The target is alpha-L-fucosidase 2 from Sphingomonas, possibly just one domain of it, and the binder is a 124-residue nanobody. All structures and effects on binding described here are computed, not measured in a laboratory.

Target sequence: MFDSHPSFQIDGNFGGTAGITEMLVLNRGELVDLLPALPAAWPNGSITGVRLRGGAEIDMIWRDGKLYSLQLRSVVGGSWILRHQQKEWRVTLSPISIYRF

Starting nanobody: QVQLQQSGGGLVQAGGSLRLSCAASGRTLDVIEIGWFRQAPGKEREFVGGINRIIDRTTYADSVRGRFTISRDDAKATVYLQMNSLKPEDTAVYYCATSEYYGRPTSPRNVDIWGQGTQVTVSS

A model of the two together, with the target as the first chain:
């Protein structure tokens, strides 16, 4: 089945997109909310290069309004709690490492 | 620490079916994705398929797509590999696997924790 909607794609490193970024990735302390306010108009899409507190960067793909995949990269290492649709899990990374969801 | 205990397997005729189980114990909330691998004699372990418990994503190798189905029972912390339409080339030791560090156990080098292995033999 063809995707009937254009994919929404955004680079999280551009400063002019901060409000849109927080609808997709909202980071407070160690908690990272994934797709907390995803608009229904963007059922498929991706965001890349979103910087998190604590020295990580996240790329994310969503499909049909839901998280599909993500990559969390950290140079310094650290620990984050990811949350999606009321499910939480902790990710702990060594320096210079990558977590793939 | 997480441990993986496998069950199921055995001998079956071509065209038959088997279901493998992989029960996780210990810190099971840290287990996000369980992958299935297989190793035929003289070959390296190859990815068969996997399931992500957070988003219910299943992934399958091309050689098994449409014949194998992965499902889970969160109450039992168990993942199942349902194998249908089995062929002699499916004969292998099957392993379930996970990673606490890399997220996706889709390559043997990304696996931290292996189950003990379960022999599946498909006769013609």
């Amino acid at each position: 089945m063809f995707d009937s909607h254009p994919s929404f794609q955004i680079d999280g490193n551009f400063g002019g997109t901060a409000g849109i970024t927080e609808m997709l990735v909202l980071n407070r302390g160690e908690l990272v909310d994934l797709l907390p306010a995803l608009p229904a108009a963007w059922p498929n899409g991706s965001i890349t290069g979103v910087r998190l507190r604590g020295g990580a960067e996240i790329d994310m793909i969503w499909r049909d309004g839901k998280l599909y995949s993500l990559q969390l990269r950290s140079v310094v290492g650290g620990s984050w709690i990811l949350r999606h649709q009321q499910k939480e899990w902790r990710v702990t990374l060594s320096p210079i490492s990558i977590y793939r969801f | 620490q997480v441990q993986l205990q496998q069950s199921g397997g055995g001998l079956v005729q071509a065209g038959g079916s088997l279901r493998l189980s992989c029960a996780a114990s210990g810190r099971t909330l840290d287990v996000i994705e369980i992958g299935w691998f297989r190793q035929a004699p003289g070959k390296e372990r190859e990815f068969v398929g996997g399931i992500n418990r957070i988003i219910d994503r299943t992934t399958y190798a091309d050689s098994v797509r449409g014949r194998f189905t992965i499902s889970r029972d969160d109450a039992k912390a168990t993942v199942y590999l349902q194998m249908n339409s089995l062929k002699p080339e499916d004969t292998a030791v099957y392993y379930c696997a996970t990673s606490e560090y890399y997220g996706r156990p889709t390559s043997p080098r990304n696996v931290d924790i292996w189950g003990q292995g379960t022999q599946v033999t498909v006769s013609s």

The starting design has no reliable modelled position on the target, so its contacts are unknown. It serves as the current lead until a candidate surpasses it. Residues are numbered sequentially along each chain, not by an antibody scheme, and every substitution is in the nanobody.

## Candidate 1

What follows from p.Tyr102His + p.Arg104Tyr, at two CDR3 positions without known contacts?

Prediction: The modelled interface deteriorates, and the pair is dropped. The nanobody's position remains uncertain, so contacts offer no explanation.

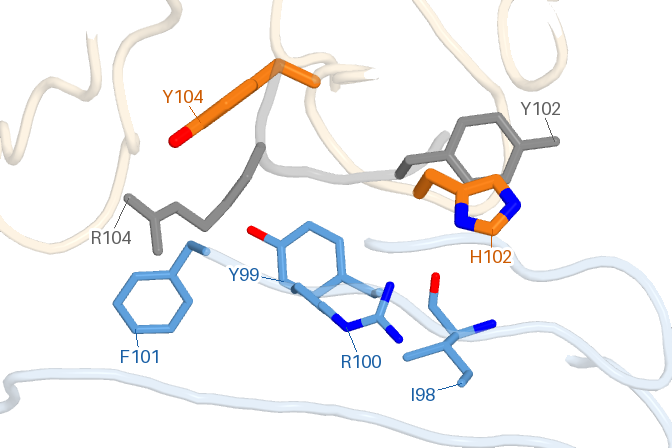
The site of p.Tyr102His + p.Arg104Tyr with target residues Ile98 to Phe101; old side chains are gray, new ones orange and the target's blue. In every panel, a dashed line is a polar contact in that particular model; only those that persist from model to model count as bonds in the text.

## Candidate 2

Ile55 in CDR2 has no established partner. How does an aromatic ring fare in p.Ile55Phe?

Prediction: It is predicted to destabilize the complex, and isoleucine stays. The ring may be too bulky, though no dependable pose emerges to show this.

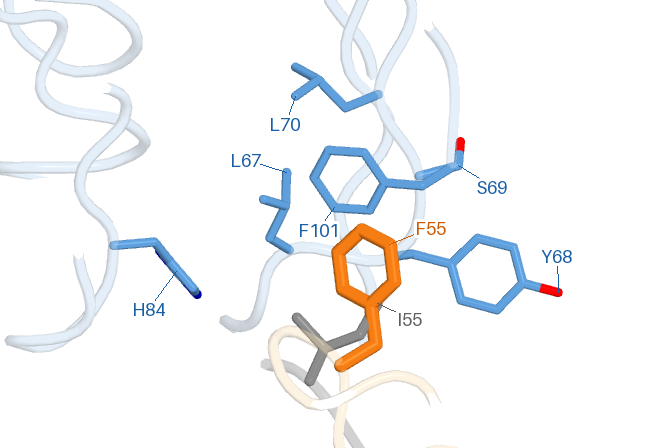
Close-up of p.Ile55Phe with target residues including Leu67, Tyr68 and Phe101.

## Candidate 3

What does p.Ile32Val + p.Arg57Ile do at these still unplaced CDR1 and CDR2 positions?

Prediction: The predicted effect is about neutral, and neither is kept. Contacts do appear, with Val32 against target Trp89 and Ile57 against target Leu67 and Phe101. They suggest a hydrophobic patch, although reaching it brings no clear gain here.

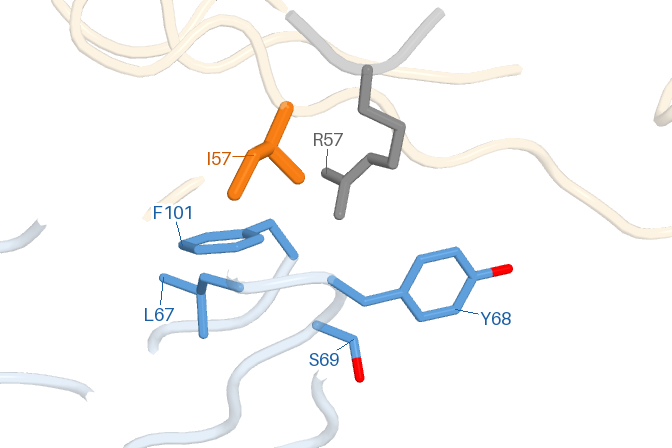
Close-up of p.Arg57Ile with target Leu67, Tyr68, Ser69 and Phe101.

## Candidate 4

Leu29 in CDR1 and Arg104 in CDR3 also lack known contacts. What comes of p.Leu29Asn + p.Arg104Lys?

Prediction: The modelled interface improves, making this the current lead. Asn29 grazes target Trp89, and Lys104 forms a backbone-to-backbone hydrogen bond with target Arg100. The new side chains may help the loops settle against the target's strands, but neither can be credited alone.

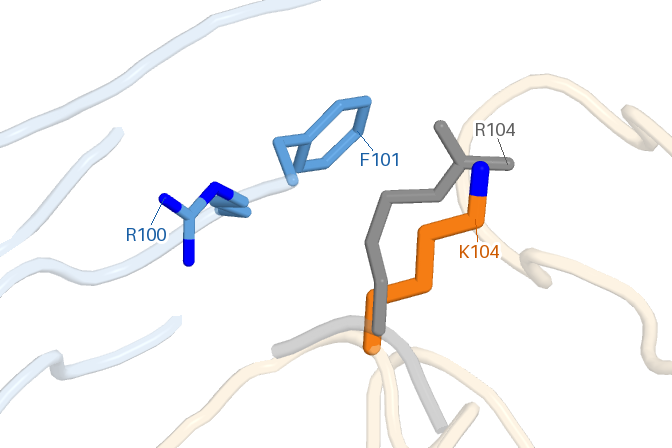
Close-up of p.Arg104Lys with target Arg100 and Phe101.

## Candidate 5

In CDR3, Tyr102 shares a backbone hydrogen bond with target Arg100, while Asn110 has no stable contact. How does p.Tyr102Asn + p.Asn110Asp compare?

Prediction: The pair is predicted to stabilize the complex and is carried forward. Asn102 only brushes target Tyr99 and Arg100, Asp110 finds no lasting partner, and the bond to Arg100 passes to the nanobody's Gly103. A small adjustment of the loop may be responsible.

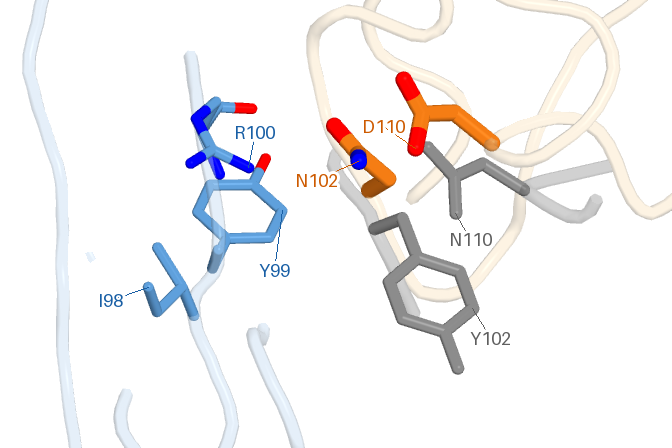
Close-up of p.Tyr102Asn + p.Asn110Asp with target Ile98, Tyr99 and Arg100.

## Candidate 6

Ile54 in CDR2 rests against target Lys87, Trp89 and Phe101, and its backbone hydrogen-bonds to that lysine. What happens with p.Ile54Trp?

Prediction: The predicted effect is strongly negative, so Ile54 remains. The nanobody loses its defined position, probably because the large indole cannot fit where isoleucine does.

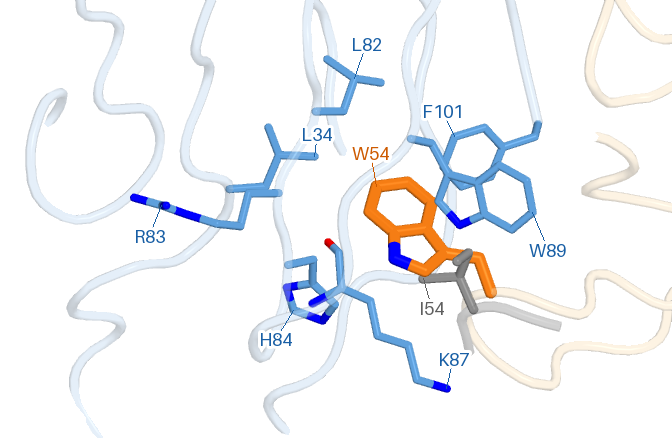
Close-up of p.Ile54Trp with target residues including His84, Lys87, Trp89 and Phe101.

## Candidate 7

In CDR1, Asp30 lies against target Arg90 and hydrogen-bonds to its backbone, while Val31 has no consistent contact. What is the effect of p.Asp30Ser + p.Val31Thr?

Prediction: The modelled interface improves, and both join the current lead. Ser30 keeps the hydrogen bond, Thr31 has no regular partner, and Asn29 gains a backbone-to-backbone bond with target Arg90. In CDR2, Asp56 gains a salt bridge to target Lys87, Ile54 trades that lysine for target His84, and Ile55 leaves target Tyr68. Small polar side chains may let CDR1 align better with the target strand.

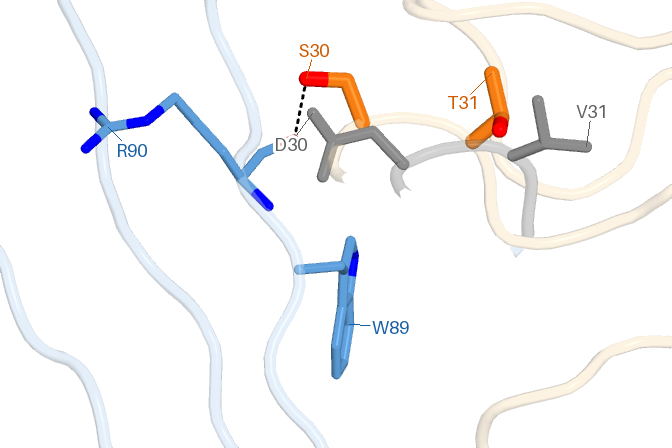
Close-up of p.Asp30Ser + p.Val31Thr with target Trp89 and Arg90.

## Candidate 8

Glu100 in CDR3 lightly touches target Tyr99, and Asn102 brushes target Tyr99 and Arg100. Where does p.Glu100Val + p.Asn102Gln lead?

Prediction: To a strongly negative predicted effect, and both are discarded. Val100 has no stable contact, and Gln102 grazes target Ile98 and Tyr99. Ile54 regains target Lys87, but Asp56 loses its salt bridge there. That loss may contribute, though the contacts do not show how CDR3 causes it.

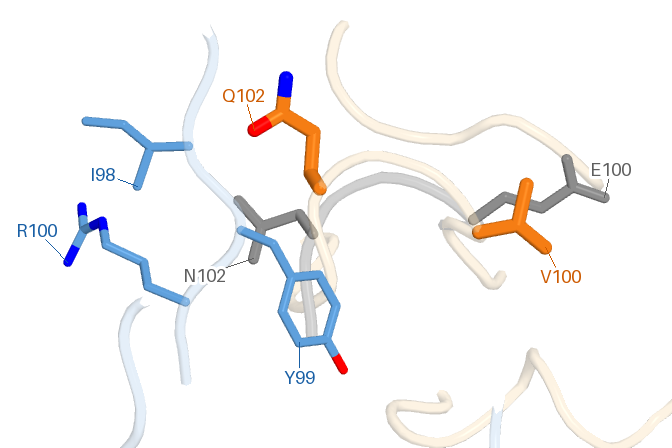
Close-up of p.Glu100Val + p.Asn102Gln with target Ile98, Tyr99 and Arg100.

## Candidate 9

Ile55 nestles against target Leu67 and Phe101, and Gly103 has its backbone bond with target Arg100. How does p.Ile55Leu + p.Gly103Ile fare?

Prediction: The modelled interface deteriorates sharply, leaving the current lead unchanged. No reliable pose survives. Leucine branches differently from isoleucine, and replacing glycine restricts the backbone; either could be responsible.

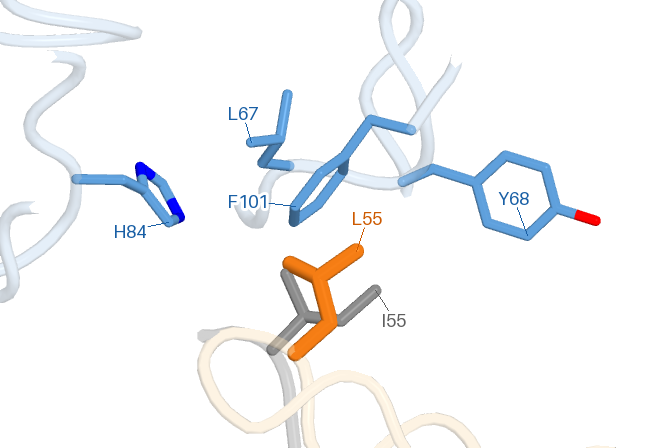
Close-up of p.Ile55Leu with target Leu67, Tyr68, His84 and Phe101.

## Candidate 10

Arg57 in CDR2 hydrogen-bonds to the backbone of target Tyr68, and Gly103 to that of target Arg100. What does p.Arg57Pro + p.Gly103Asp bring?

Prediction: The pair is predicted to destabilize the complex greatly and is set aside. The pose becomes uncertain. Proline cannot donate arginine's hydrogen bond, and both substitutions may constrain their loops.

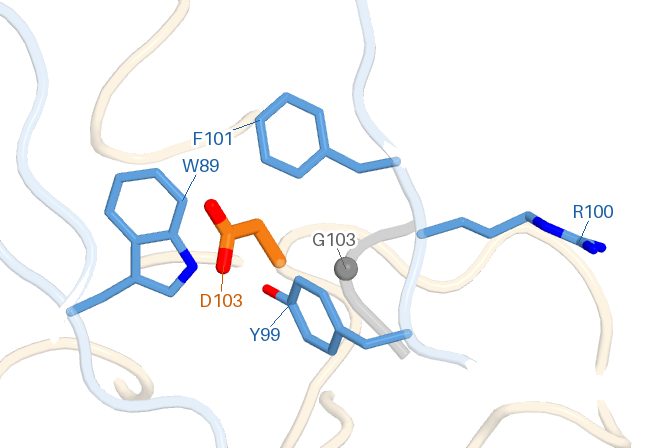
Close-up of p.Gly103Asp, laid onto the current lead's pose, with target Trp89, Tyr99, Arg100 and Phe101.

## Candidate 11

Ser30 bonds to the backbone of target Arg90, and Asp56 pairs with target Lys87. What results from p.Ser30His + p.Asp56Gly?

Prediction: The predicted effect is negative, and neither is retained. His30 leans on target Arg90 and hydrogen-bonds to target Thr92, while Gly56 has no lasting contact. Arg57 gains a bond to the backbone of target Phe101, Ile54 moves from target His84 to Lys87, and Arg53 loses its backbone bond to that lysine. The lost polar links to target Lys87 plausibly outweigh the gains.

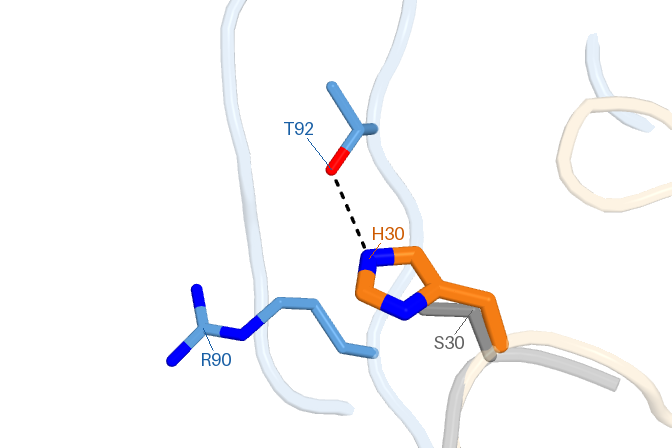
Close-up of p.Ser30His with target Arg90 and Thr92.

## Candidate 12

Arg57 donates a hydrogen bond to the backbone of target Tyr68. What does p.Arg57Lys do, with the positive charge preserved?

Prediction: The modelled interface deteriorates severely, so arginine stays. With no trustworthy pose left, charge alone seems insufficient. The reach and bonding geometry of arginine's guanidinium group probably matter in this design, although isoleucine was tolerated alongside Val32 in the unsettled starting one.

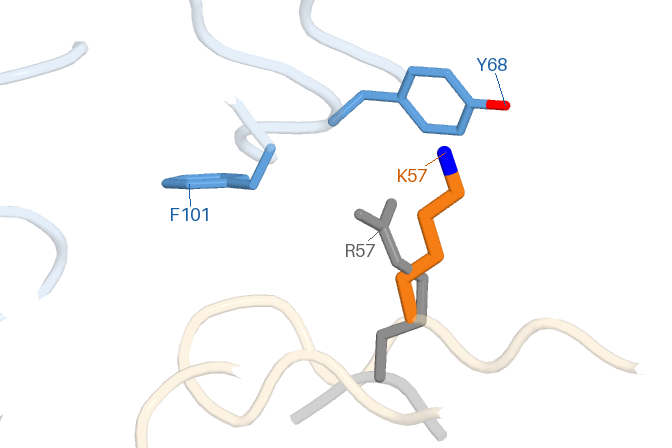
Close-up of p.Arg57Lys with target Tyr68 and Phe101.

## Candidate 13

Ile55 sits against target Leu67 and Phe101, while the nanobody's Tyr101 skims target Thr92, Ile98 and Tyr99. How does p.Ile55Glu + p.Tyr101Ile turn out?

Prediction: A large destabilization is predicted, and the pair is dropped. The nanobody no longer has a clear position. A carboxylate on a hydrophobic patch is a likely cost, though removing the tyrosine may also matter.

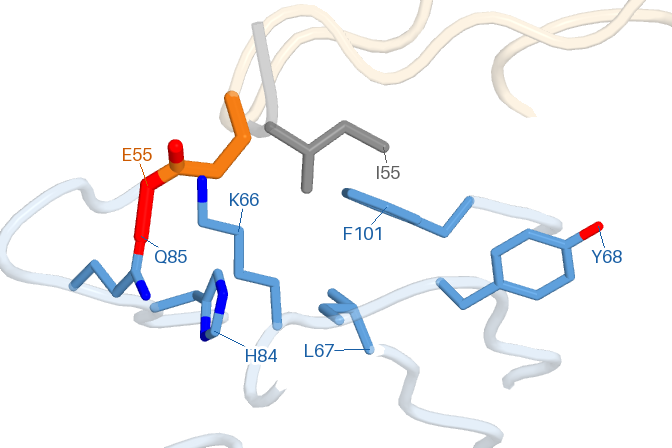
Close-up of p.Ile55Glu with target residues including Leu67, Tyr68, His84 and Phe101.

## Candidate 14

Asn29 and Ser30 both hydrogen-bond to the backbone of target Arg90. What about p.Asn29Phe + p.Ser30Asp?

Prediction: The predicted effect is strongly negative, and the current lead stands. The pose is lost. Earlier leads held a pose with Asp30, so suspicion falls on the bulky Phe29, although it is never tested alone.

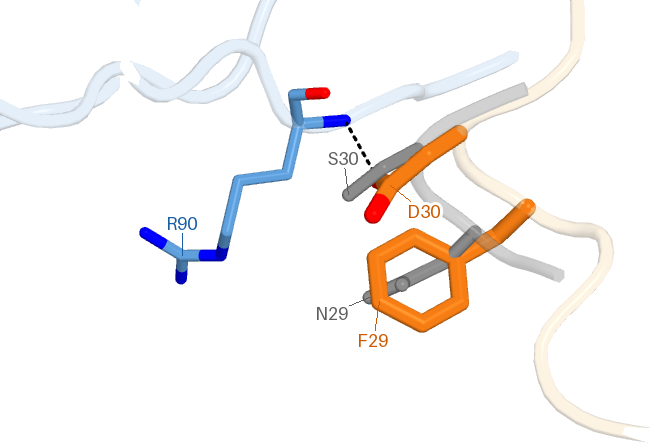
Close-up of p.Asn29Phe + p.Ser30Asp with target Arg90.

## Candidate 15

The backbone of Arg53 in CDR2 bonds to target Lys87, and that of Gly103 to target Arg100. What follows from p.Arg53Pro + p.Gly103Arg?

Prediction: The modelled interface deteriorates markedly, and neither is kept. Pro53 preserves its bond, but Arg103 finds no stable partner and the nanobody shifts. Thr31 now meets target Trp89, while Ile32 leaves target Trp89 and Phe101, and Ile54 leaves target His84. This lost packing probably accounts for much of the cost.

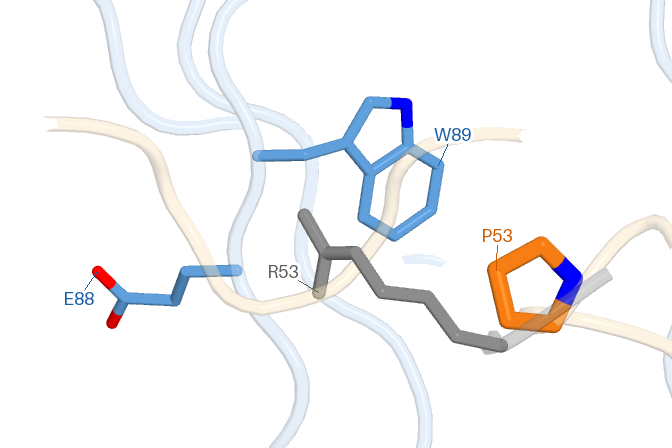
Close-up of p.Arg53Pro with target Glu88 and Trp89.

## Candidate 16

Glu100 grazes target Tyr99, and Lys104 lies against target Phe101. How does p.Glu100Arg + p.Lys104Arg compare?

Prediction: It is predicted to destabilize the complex substantially and is not adopted. No dependable pose remains. Reversing a charge near the target's Arg100 may be unfavorable, and the substitution at 104 restores the arginine of the unplaced starting design.

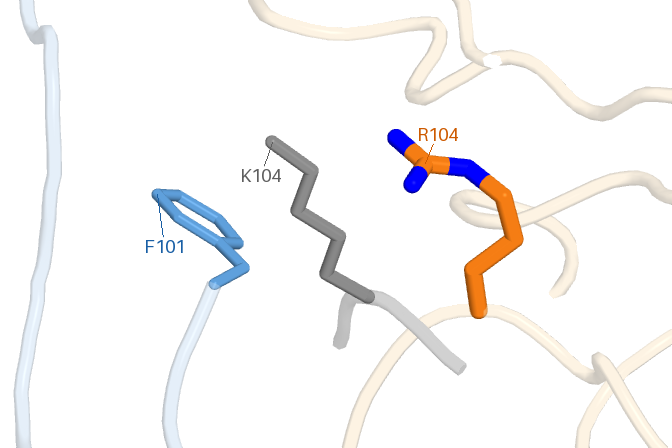
Close-up of p.Lys104Arg with target Phe101.

## Candidate 17

Pro105 in CDR3 makes no consistent contact with the target. What does p.Pro105Val do?

Prediction: The predicted effect is positive, and this becomes the current lead. Val105 has no steady partner either. Ile54 regains target Lys87, while Gly103 loses its bond with target Arg100. Removing proline may relax the loop, but the contacts do not clearly explain the gain.

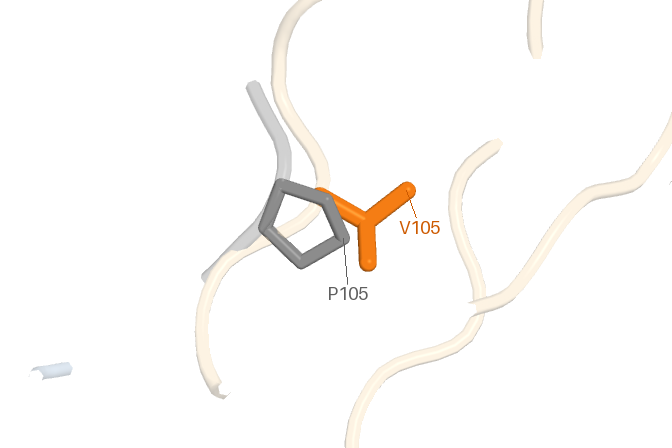
Close-up of p.Pro105Val, with no target residue near enough to be drawn.

## The resulting design

Candidate 17 is the best overall, with a confidently modelled interface and far better predicted binding than the start. It carries p.Leu29Asn + p.Asp30Ser + p.Val31Thr + p.Tyr102Asn + p.Arg104Lys + p.Pro105Val + p.Asn110Asp.

Final nanobody: QVQLQQSGGGLVQAGGSLRLSCAASGRTNSTIEIGWFRQAPGKEREFVGGINRIIDRTTYADSVRGRFTISRDDAKATVYLQMNSLKPEDTAVYYCATSEYNGKVTSPRDVDIWGQGTQVTVSS

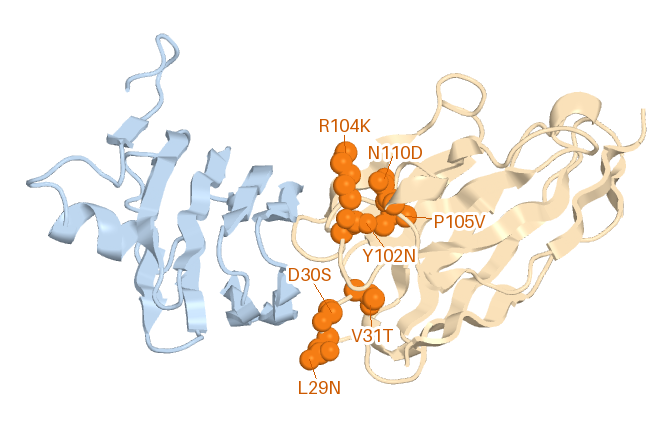
The whole final complex, with the target pale blue, the nanobody pale orange and side chains that differ from the start as orange spheres.

The predictions favor a binder that meets the target's strands through CDR1 and CDR2. Small polar residues suit positions 29 and 30, where Asn29 and Ser30 bond to the backbone of target Arg90. Isoleucines supply the hydrophobic contact: Ile32 against target Trp89 and Phe101, Ile54 against target His84, Lys87 and Trp89, and Ile55 against target Leu67 and Phe101.

Target Lys87 takes a hydrogen bond from the backbone of Arg53 and a salt bridge from Asp56, which favors an acid at 56, although the nanobody's framework Arg72 places a like charge nearby. Position 57 favors arginine, for its bond to the backbone of target Tyr68. CDR3 seems to act indirectly, with valine preferred to proline at 105.

Single substitutions argue against tryptophan at 54, phenylalanine at 55 and lysine at 57. Paired ones suggest, less firmly, avoiding bulk at 29, charge at 55, and any replacement of Asp56, Glu100 or Gly103.